Biochemist: How does a small helical binder grip a surface where greasy and aromatic side chains lie among arginines? The target is a methyltransferase domain-containing protein from Candidatus Woesebacteria.

Target: MNLTSVPLTYHWLIRKSIGRGIKTVLDVGCGDGEFISYISKGEKWKITGVDQHKSSILEAEKKGVYKKIYKSDVVHLPHEVRKSKYDLVFCSQVLEHLSKRNGKAAIKEWEKLSKRRIIITTPVKFIPYDRIEKDEKSENPYNIHLSGWAPEEFLKLGYSVRGQGSKLVYGKNGLLRKFPRLYWPPLILLSYLISILIYYRPYLATYLIAVKNK

Starting binder: MSKRFIRRTAKRYGMTEEEAKYFLLFLMLFEPNPSEFLEDVEKSGGGEDDSSLFSSFFSSFFLPFLKRILD

Structure prediction before any mutation:
């Protein structure tokens, strides 16, 4: 399977953002390791993983791409991880599961561990959240997202930001959620056809890809 | 993707396991978390139609194309 071969799609964009000259990788919030196994094909990377969930770690170990995986909180990385620097620090689909405060602090710490590049991916939440729910603990047991991140927040931190996936098609109020599955192939094709616009306009995208080179 | 998830998807949408695999890979071009996405769509009332029409259309038009670009 070659998920990195179709231009402007999720795996392709991330693979292109990684570029060349990477030997060591920190995969923060590695999950079951499926994503990194696609993008690391043909590479000789020394990959260190971090994740909180033992069952995910067991699956990630089966992928055979990690040098070592640590069971840890991604906000407070263990000393064994923090004592090293990595050519690439990769944080895919992690940030939205942290509170805004913890997320901002975590980004600073993750950046310190990168030698060449840090890549962060997260769902786009464009409009500033102006509801007064500050200081309330999330009491919603179904809330898998604790924070929303806009492209401007990363731009202010010195990241370049690109978009992936049309919000019109894949978004929370997108067309795939409104139409029968028979319409999904042409709708997904529509999302692909506008991908070049979405790439340069991350606030129209489902996901952002934030990259900082050092 | 686990084999269990592919089998569940195949059963749920009335398709072969091969068709389900490529359907999920097609979705993954833009959605890295297909399991969560599909669950959310179903909770939102995203239309579930007669799966035999969808499966037939998918295998006739999209499966050969997807095999070409993903293989």
């Amino acid at each position: 399977m070659n998920l990195t071969s179709v231009p402007l799609t999720y795996h392709w964009l991330i693979r292109k953002s990684i570029g060349r000259g990477i030997k060591t990788v920190l995969d923060v919030g590695c999950g079951d390791g499926e994503f990194i196994s696609y993008i690391s094909k043909g590479e000789k990377w020394k990959i260190t993983g971090v994740d909180q969930h033992k069952s995910s770690i067991l699956e990630a170990e089966k992928k055979g791409v990690y040098k070592k995986i640590y069971k840890s909180d991604v906000v407070h990385l263990p000393h064994e991880v923090r004592k090293s620097k990595y050519d690439l620090v990769f944080c895919s689909q992690v940030l939205e599961h942290l509170s805004k405060r913890n997320g901002k602090a975590a980004i600073k710490e993750w950046e310190k561990l990168s030698k060449r590049r840090i890549i962060i991916t997260t769902p786009v939440k464009f409009i500033p959240y102006d509801r007064i729910e500050k200081d309330e603990k999330s009491e919603n047991p179904y809330n898998i997202h604790l924070s929303g991140w806009a492209p401007e927040e990363f731009l202010k931190l010195g990241y370049s930001v690109r978009g992936q996936g049309s919000k019109l098609v894949y978004g929370k109020n997108g067309l795939l959620r409104k139409f029968p599955r028979l319409y999904w192939p042409p709708l997904i094709l529509l999302s692909y056809l506008i991908s070049i616009l979405i790439y340069y306009r991350p606030y129209l995208a489902t996901y952002l890809i934030a990259v900082k080179n050092k | 993707m686990s084999k269990r998830f592919i089998r569940r998807t195949a059963k749920r949408y009335g398709m072969t396991e091969e068709e389900a695999k490529y359907f999920l890979l097609f979705l993954m071009l833009f959605e890295p978390n297909p399991s969560e996405f599909l669950e959310d769509v179903e909770k939102s009332g995203g239309g579930e139609d007669d799966s035999s029409l969808f499966s037939s259309f998918f295998s006739s038009f999209f499966l050969p194309f997807l095999k070409r670009i993903l293989d």

Structural biologist: It has to bury the greasy groups without stranding the polar ones. All structures and binding changes here are computed, not measured.

Biochemist: With glycine in place of the binder's Phe30 and arginine in place of Lys43, does it hold on any differently?

Structural biologist: Yes, it is predicted to hold better, and becomes the incumbent. Phe30, in helix 2, lay against the target's Thr9, Tyr170, Ile188 and Tyr192. Glycine instead makes a backbone hydrogen bond to Tyr170, as does the binder's Leu27, so losing the ring may let the helix settle closer. Position 43, in helix 3, has no steady contact either way.

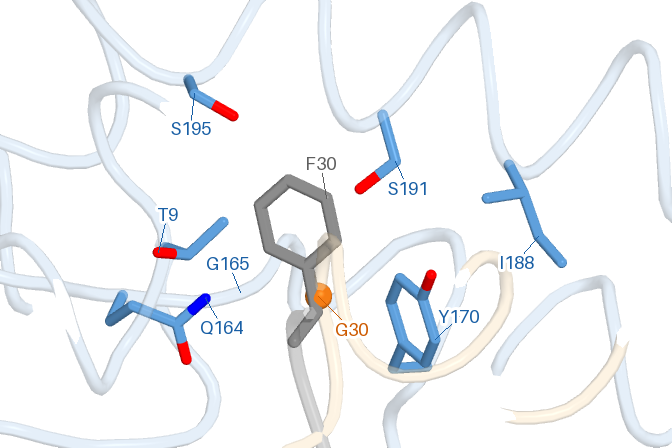
Glycine replacing Phe30 near the target's Thr9, Tyr170 and Ile188, with the old side chain gray, the new residue orange and target residues blue. Each close-up shows one of several predicted models, with close polar atoms joined by dashes; the discussion ignores those that don't recur across predictions.

Biochemist: Does tyrosine in place of Phe23, with isoleucine in place of Leu29, hurt binding?

Structural biologist: Yes, predicted binding suffers, so both are dropped. In helix 2, Phe23 rested on the target's Trp184, which tyrosine only grazes. Isoleucine keeps Leu29's contacts with the target's Gln164 and Tyr192 but loses Ile188. Either loss of packing could be responsible.

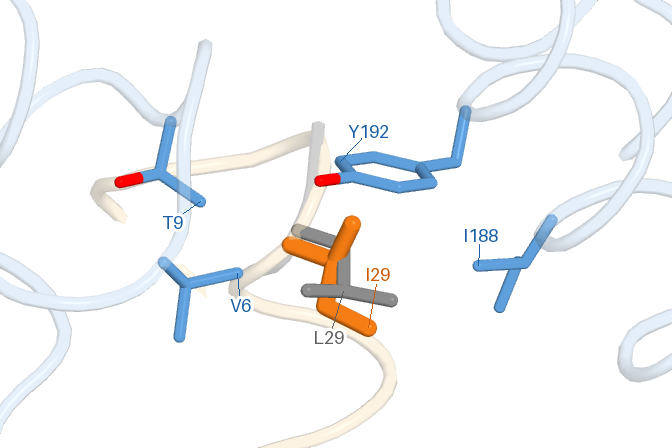
Isoleucine replacing Leu29 near the target's Ile188 and Tyr192.

Biochemist: How would you classify arginine in place of Glu48 with glutamate in place of Asp49?

Structural biologist: Neutral in the model, so the incumbent stays. Loop position 48 hardly reaches the target either way. Asp49 sat against the target's Pro180 and Arg181, forming a salt bridge with Arg181 and hydrogen bonds to the Arg181 and Leu182 backbone. Glutamate keeps only the Arg181 packing and Leu182 bond, suggesting the salt bridge is dispensable.

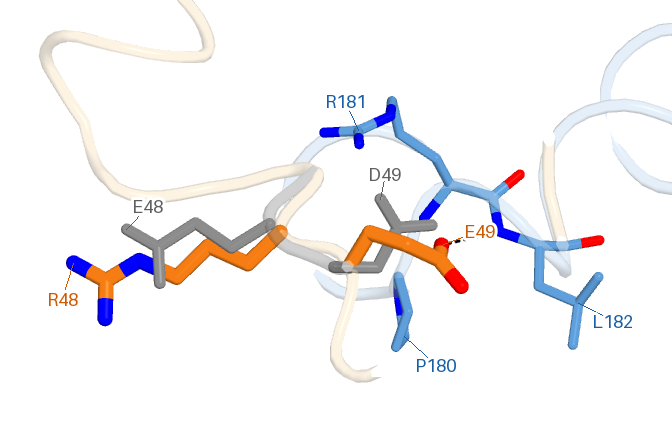
Arginine replacing Glu48 and glutamate replacing Asp49, beside the target's Pro180, Arg181 and Leu182.

Biochemist: Does threonine in place of Asp49 strengthen binding?

Structural biologist: No, predicted binding stays about the same, and aspartate remains. Threonine gives up the charge but lies against the target's Arg181, bonding to it through the backbone. The binder's Gly47 adds another backbone bond there, which may compensate.

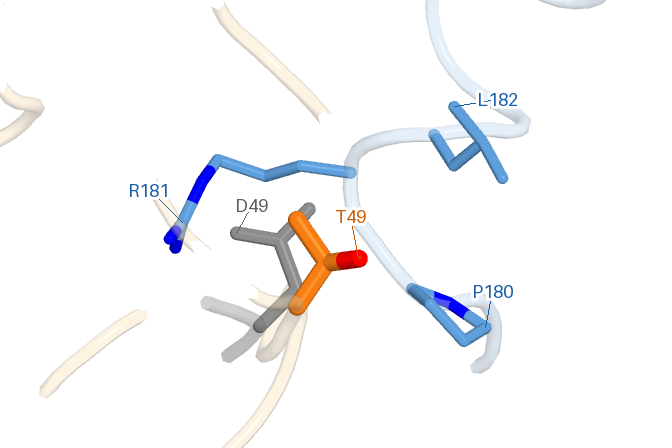
Threonine replacing Asp49 beside the target's Pro180, Arg181 and Leu182.

Biochemist: Does the mutant with glutamate in place of both Leu25 and Asp49 bind less well than the incumbent?

Structural biologist: No, just as well by prediction, though it isn't adopted. In helix 2, Leu25 touched the target's Met1 and Leu3; glutamate retains Met1. Glu49 again lacks the salt bridge, while the binder's Asp40 gains one with the target's Lys172, perhaps offsetting the losses.

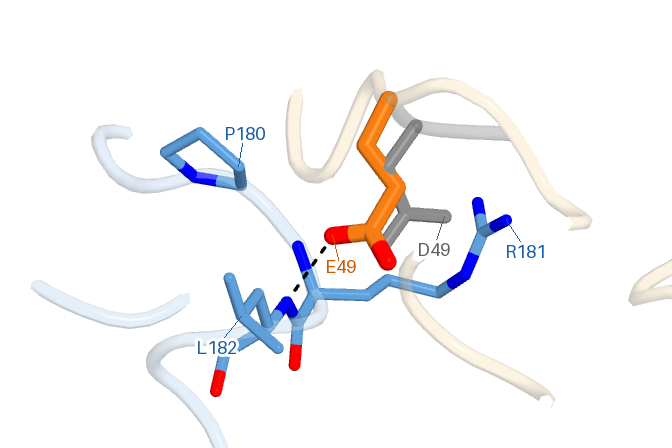
Glutamate replacing Asp49 near the target's Pro180, Arg181 and Leu182.

Biochemist: With methionine in place of Ile69 and phenylalanine in place of Leu70, does the grip change?

Structural biologist: Yes, the modelled grip improves, making this the incumbent. Both sit at the end of helix 4. Ile69 had no steady contact, whereas methionine reaches the target's Val6. Position 70 moves from the target's Met1 onto Leu3 and Val6. Longer or broader hydrophobic groups plausibly cover this greasy patch better, but I can't divide the credit.

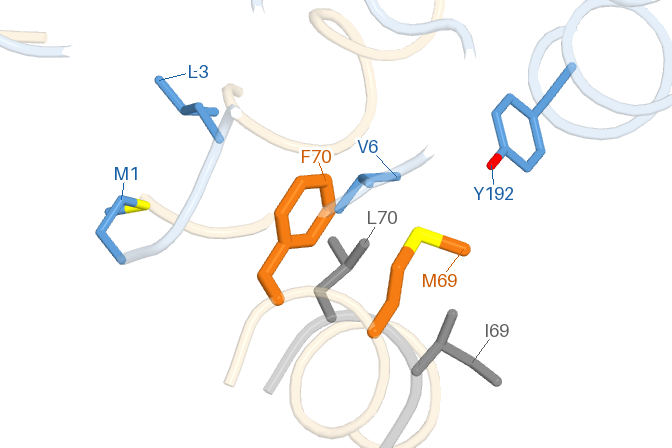
Methionine replacing Ile69 and phenylalanine replacing Leu70, near the target's Met1, Leu3 and Val6.

Biochemist: Does glutamate in place of Arg12, with threonine in place of Asp49, do harm?

Structural biologist: No, computed binding is essentially unchanged, and neither is kept. Position 12, in helix 1, has no steady target contact with either charge. Threonine loses aspartate's contacts with the target's Pro180 and Leu182 but stays on Arg181, adding a backbone bond.

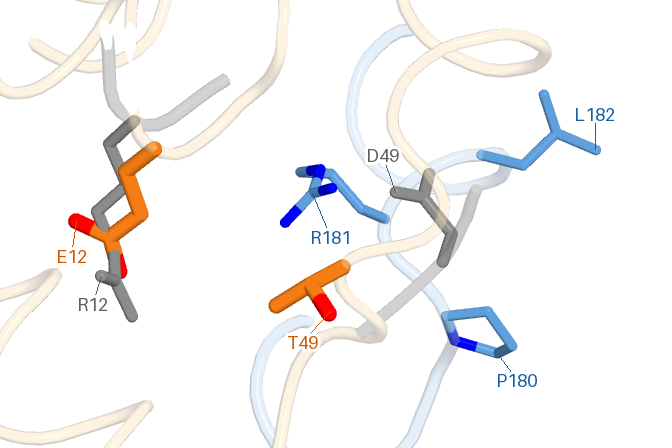
Glutamate replacing Arg12 and threonine replacing Asp49, with the target's Pro180, Arg181 and Leu182.

Biochemist: Is threonine in place of Glu31 affinity-enhancing, affinity-reducing or neutral?

Structural biologist: Neutral, as predicted, so glutamate stays. From the loop after helix 2, Glu31 lies against the target's Tyr170 and Tyr207 and hydrogen-bonds to the latter. The shorter threonine keeps only Tyr170, so that bond apparently adds little.

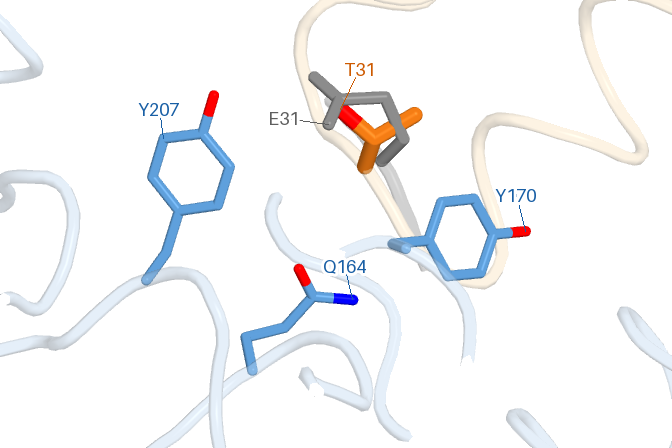
Threonine replacing Glu31 near the target's Tyr170 and Tyr207.

Biochemist: Does aspartate in place of Phe37, with leucine in place of Asp49, strengthen binding?

Structural biologist: No, predicted binding is far weaker, and both are discarded. Phe37, in helix 3, nestled among the target's Tyr170, Leu176, Arg177 and Trp184. The mutant can't be placed reliably, so its contacts are unknown. I suspect the cost of putting a charge in that largely hydrophobic pocket, but leucine also removes Asp49's side-chain bond to the target's Leu182 and may share the blame.

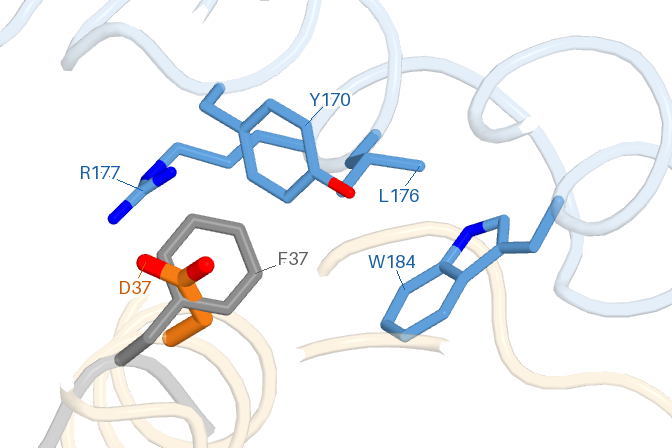
Aspartate replacing Phe37 near the target's Tyr170, Leu176, Arg177 and Trp184.

Biochemist: With lysine back in place of Arg43, does the binder bind less well?

Structural biologist: No, equally well in the model, and arginine stays. Neither engages the target steadily. This points to Gly30 as the source of the earlier gain.

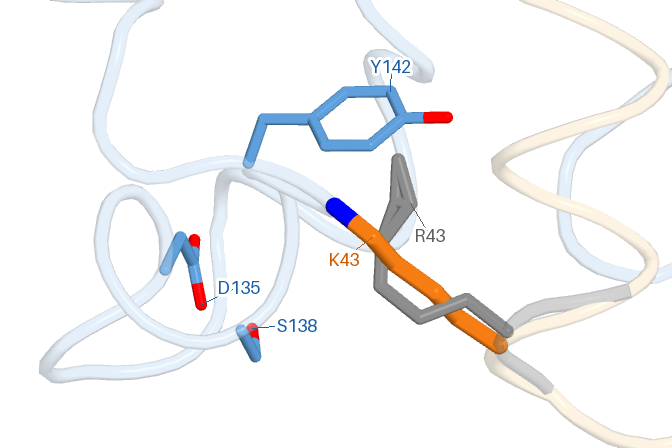
Lysine replacing Arg43, with the target's Asp135, Ser138 and Tyr142.

Biochemist: Does methionine in place of Leu27, with alanine in place of Gly30, alter the hold?

Structural biologist: Not really; the prediction is as before, and the incumbent stands. Methionine keeps Leu27's backbone bond to the target's Tyr170 but loses its packing on Trp184 and Ile188. Alanine trades glycine's bond for packing against Tyr170, and the binder's Phe23 picks up Ile188. A methyl group seems to fit, at least in this pairing.

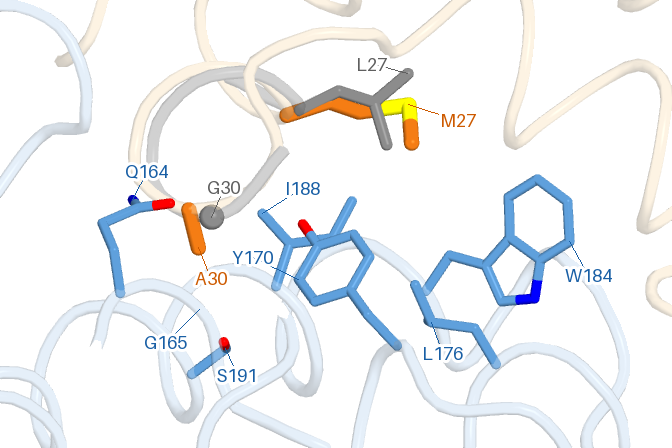
Methionine replacing Leu27 and alanine replacing Gly30, near the target's Tyr170, Trp184 and Ile188.

Biochemist: Does asparagine in place of Ser51, with methionine in place of Phe58, hurt?

Structural biologist: No, expected binding hardly moves, and neither carries forward. Both are in helix 4. Asparagine hydrogen-bonds to the target's Arg181, which serine only brushed, while methionine loses Phe58's faint contact with Pro185. The binder's Leu27 also loses packing, so gains and losses may cancel.

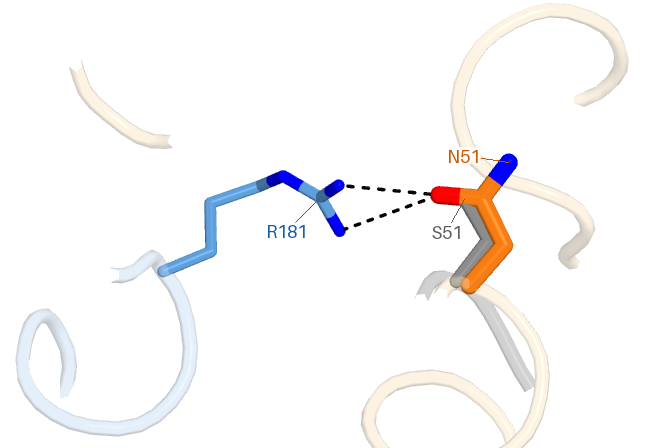
Asparagine replacing Ser51 beside the target's Arg181.

Biochemist: How would you classify valine in place of Leu66?

Structural biologist: Affinity-enhancing by prediction, and it becomes the incumbent. Neither side chain at this helix 4 position steadily touches the target. Elsewhere, the binder's Phe58 settles onto the target's Pro185, while Leu25 loses the target's Leu3 and Leu27 loses Trp184. These contacts don't explain the gain.

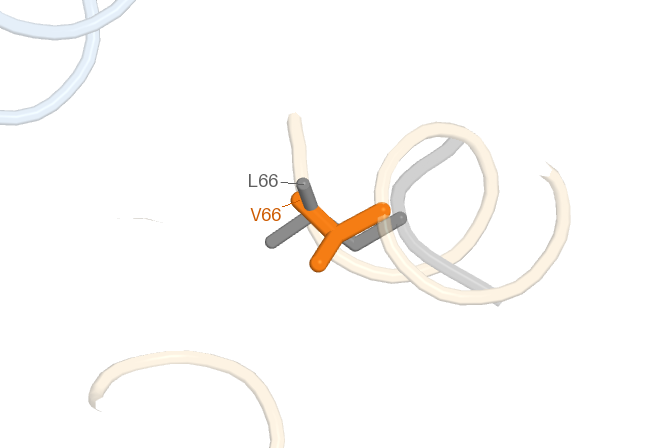
Valine replacing Leu66, with no target residue near enough to draw.

Biochemist: Does phenylalanine in place of Gly30, with serine in place of Asp49, strengthen binding?

Structural biologist: No, modelled binding weakens, so both are rejected. The ring touches the target's Thr9, Gly165, Tyr170, Ser191, Tyr192 and Ser195, but the backbone bond to Tyr170 disappears. So do hydrogen bonds from the binder's Leu29 to the target's Gln164 and from its Asn33 to Gln93. Serine stays on the target's Arg181 but loses Pro180 and Leu182. Since threonine was tolerated there, I suspect the ring props helix 2 away.

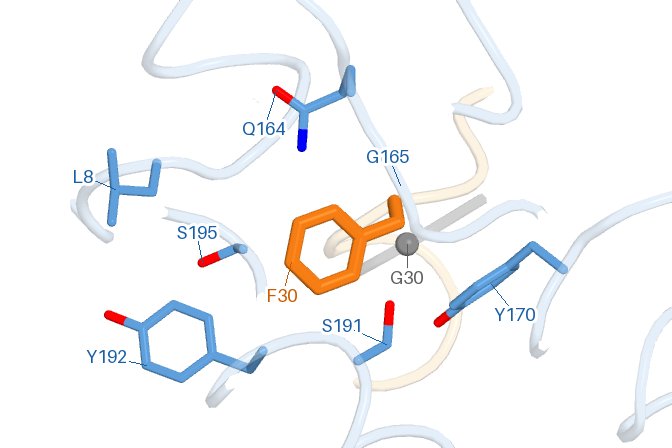
Phenylalanine replacing Gly30 near the target's Gly165, Tyr170, Ser191 and Tyr192.

Biochemist: With glutamine in place of Met69, does it bind less well?

Structural biologist: No, it is predicted to bind just as well, and methionine stays. In this incumbent Met69 rests on the target's Tyr192; glutamine, similar in length but polar, rests on Val6. Position 69 apparently needn't be hydrophobic.

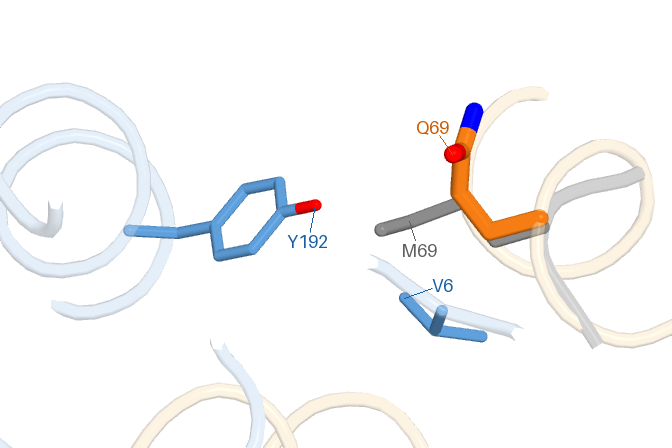
Glutamine replacing Met69 near the target's Val6 and Tyr192.

Biochemist: Which design comes out best?

Structural biologist: The one carrying Gly30, Arg43, Val66, Met69 and Phe70. It is predicted to bind far better than the start, with a confidently modelled interface.

Final binder: MSKRFIRRTAKRYGMTEEEAKYFLLFLMLGEPNPSEFLEDVERSGGGEDDSSLFSSFFSSFFLPFVKRMFD

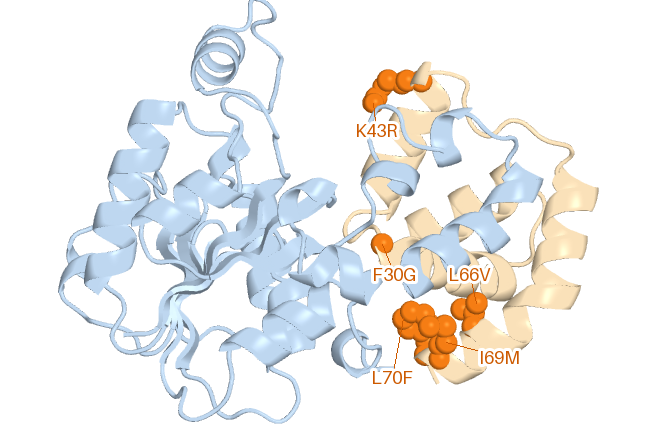
The whole final complex, with the target pale blue, the binder pale orange and side chains that differ from the start as orange spheres.

Biochemist: So what does this target want from a binder?

Structural biologist: The predictions favor a tiny residue at binder position 30, with the backbone of helix 2 bonding to the target's Tyr170 and Gln164. Around that they favor hydrophobic cover: Phe37 against the target's Tyr170, Leu176 and Trp184, Phe23 on Trp184, Leu29 on Tyr192, and helix 4 phenylalanines along Pro185. They also favor Phe70 on the target's Leu3 and Val6, paired with a long side chain at 69, and valine at 66 for unclear reasons.

Binder positions 31 and 49 accept threonine in place of an acid, and extra polar contacts bring no evident gain. Avoid bulk at 30, charge at 37, and tyrosine at 23 with isoleucine at 29, remembering that each warning comes from paired mutations.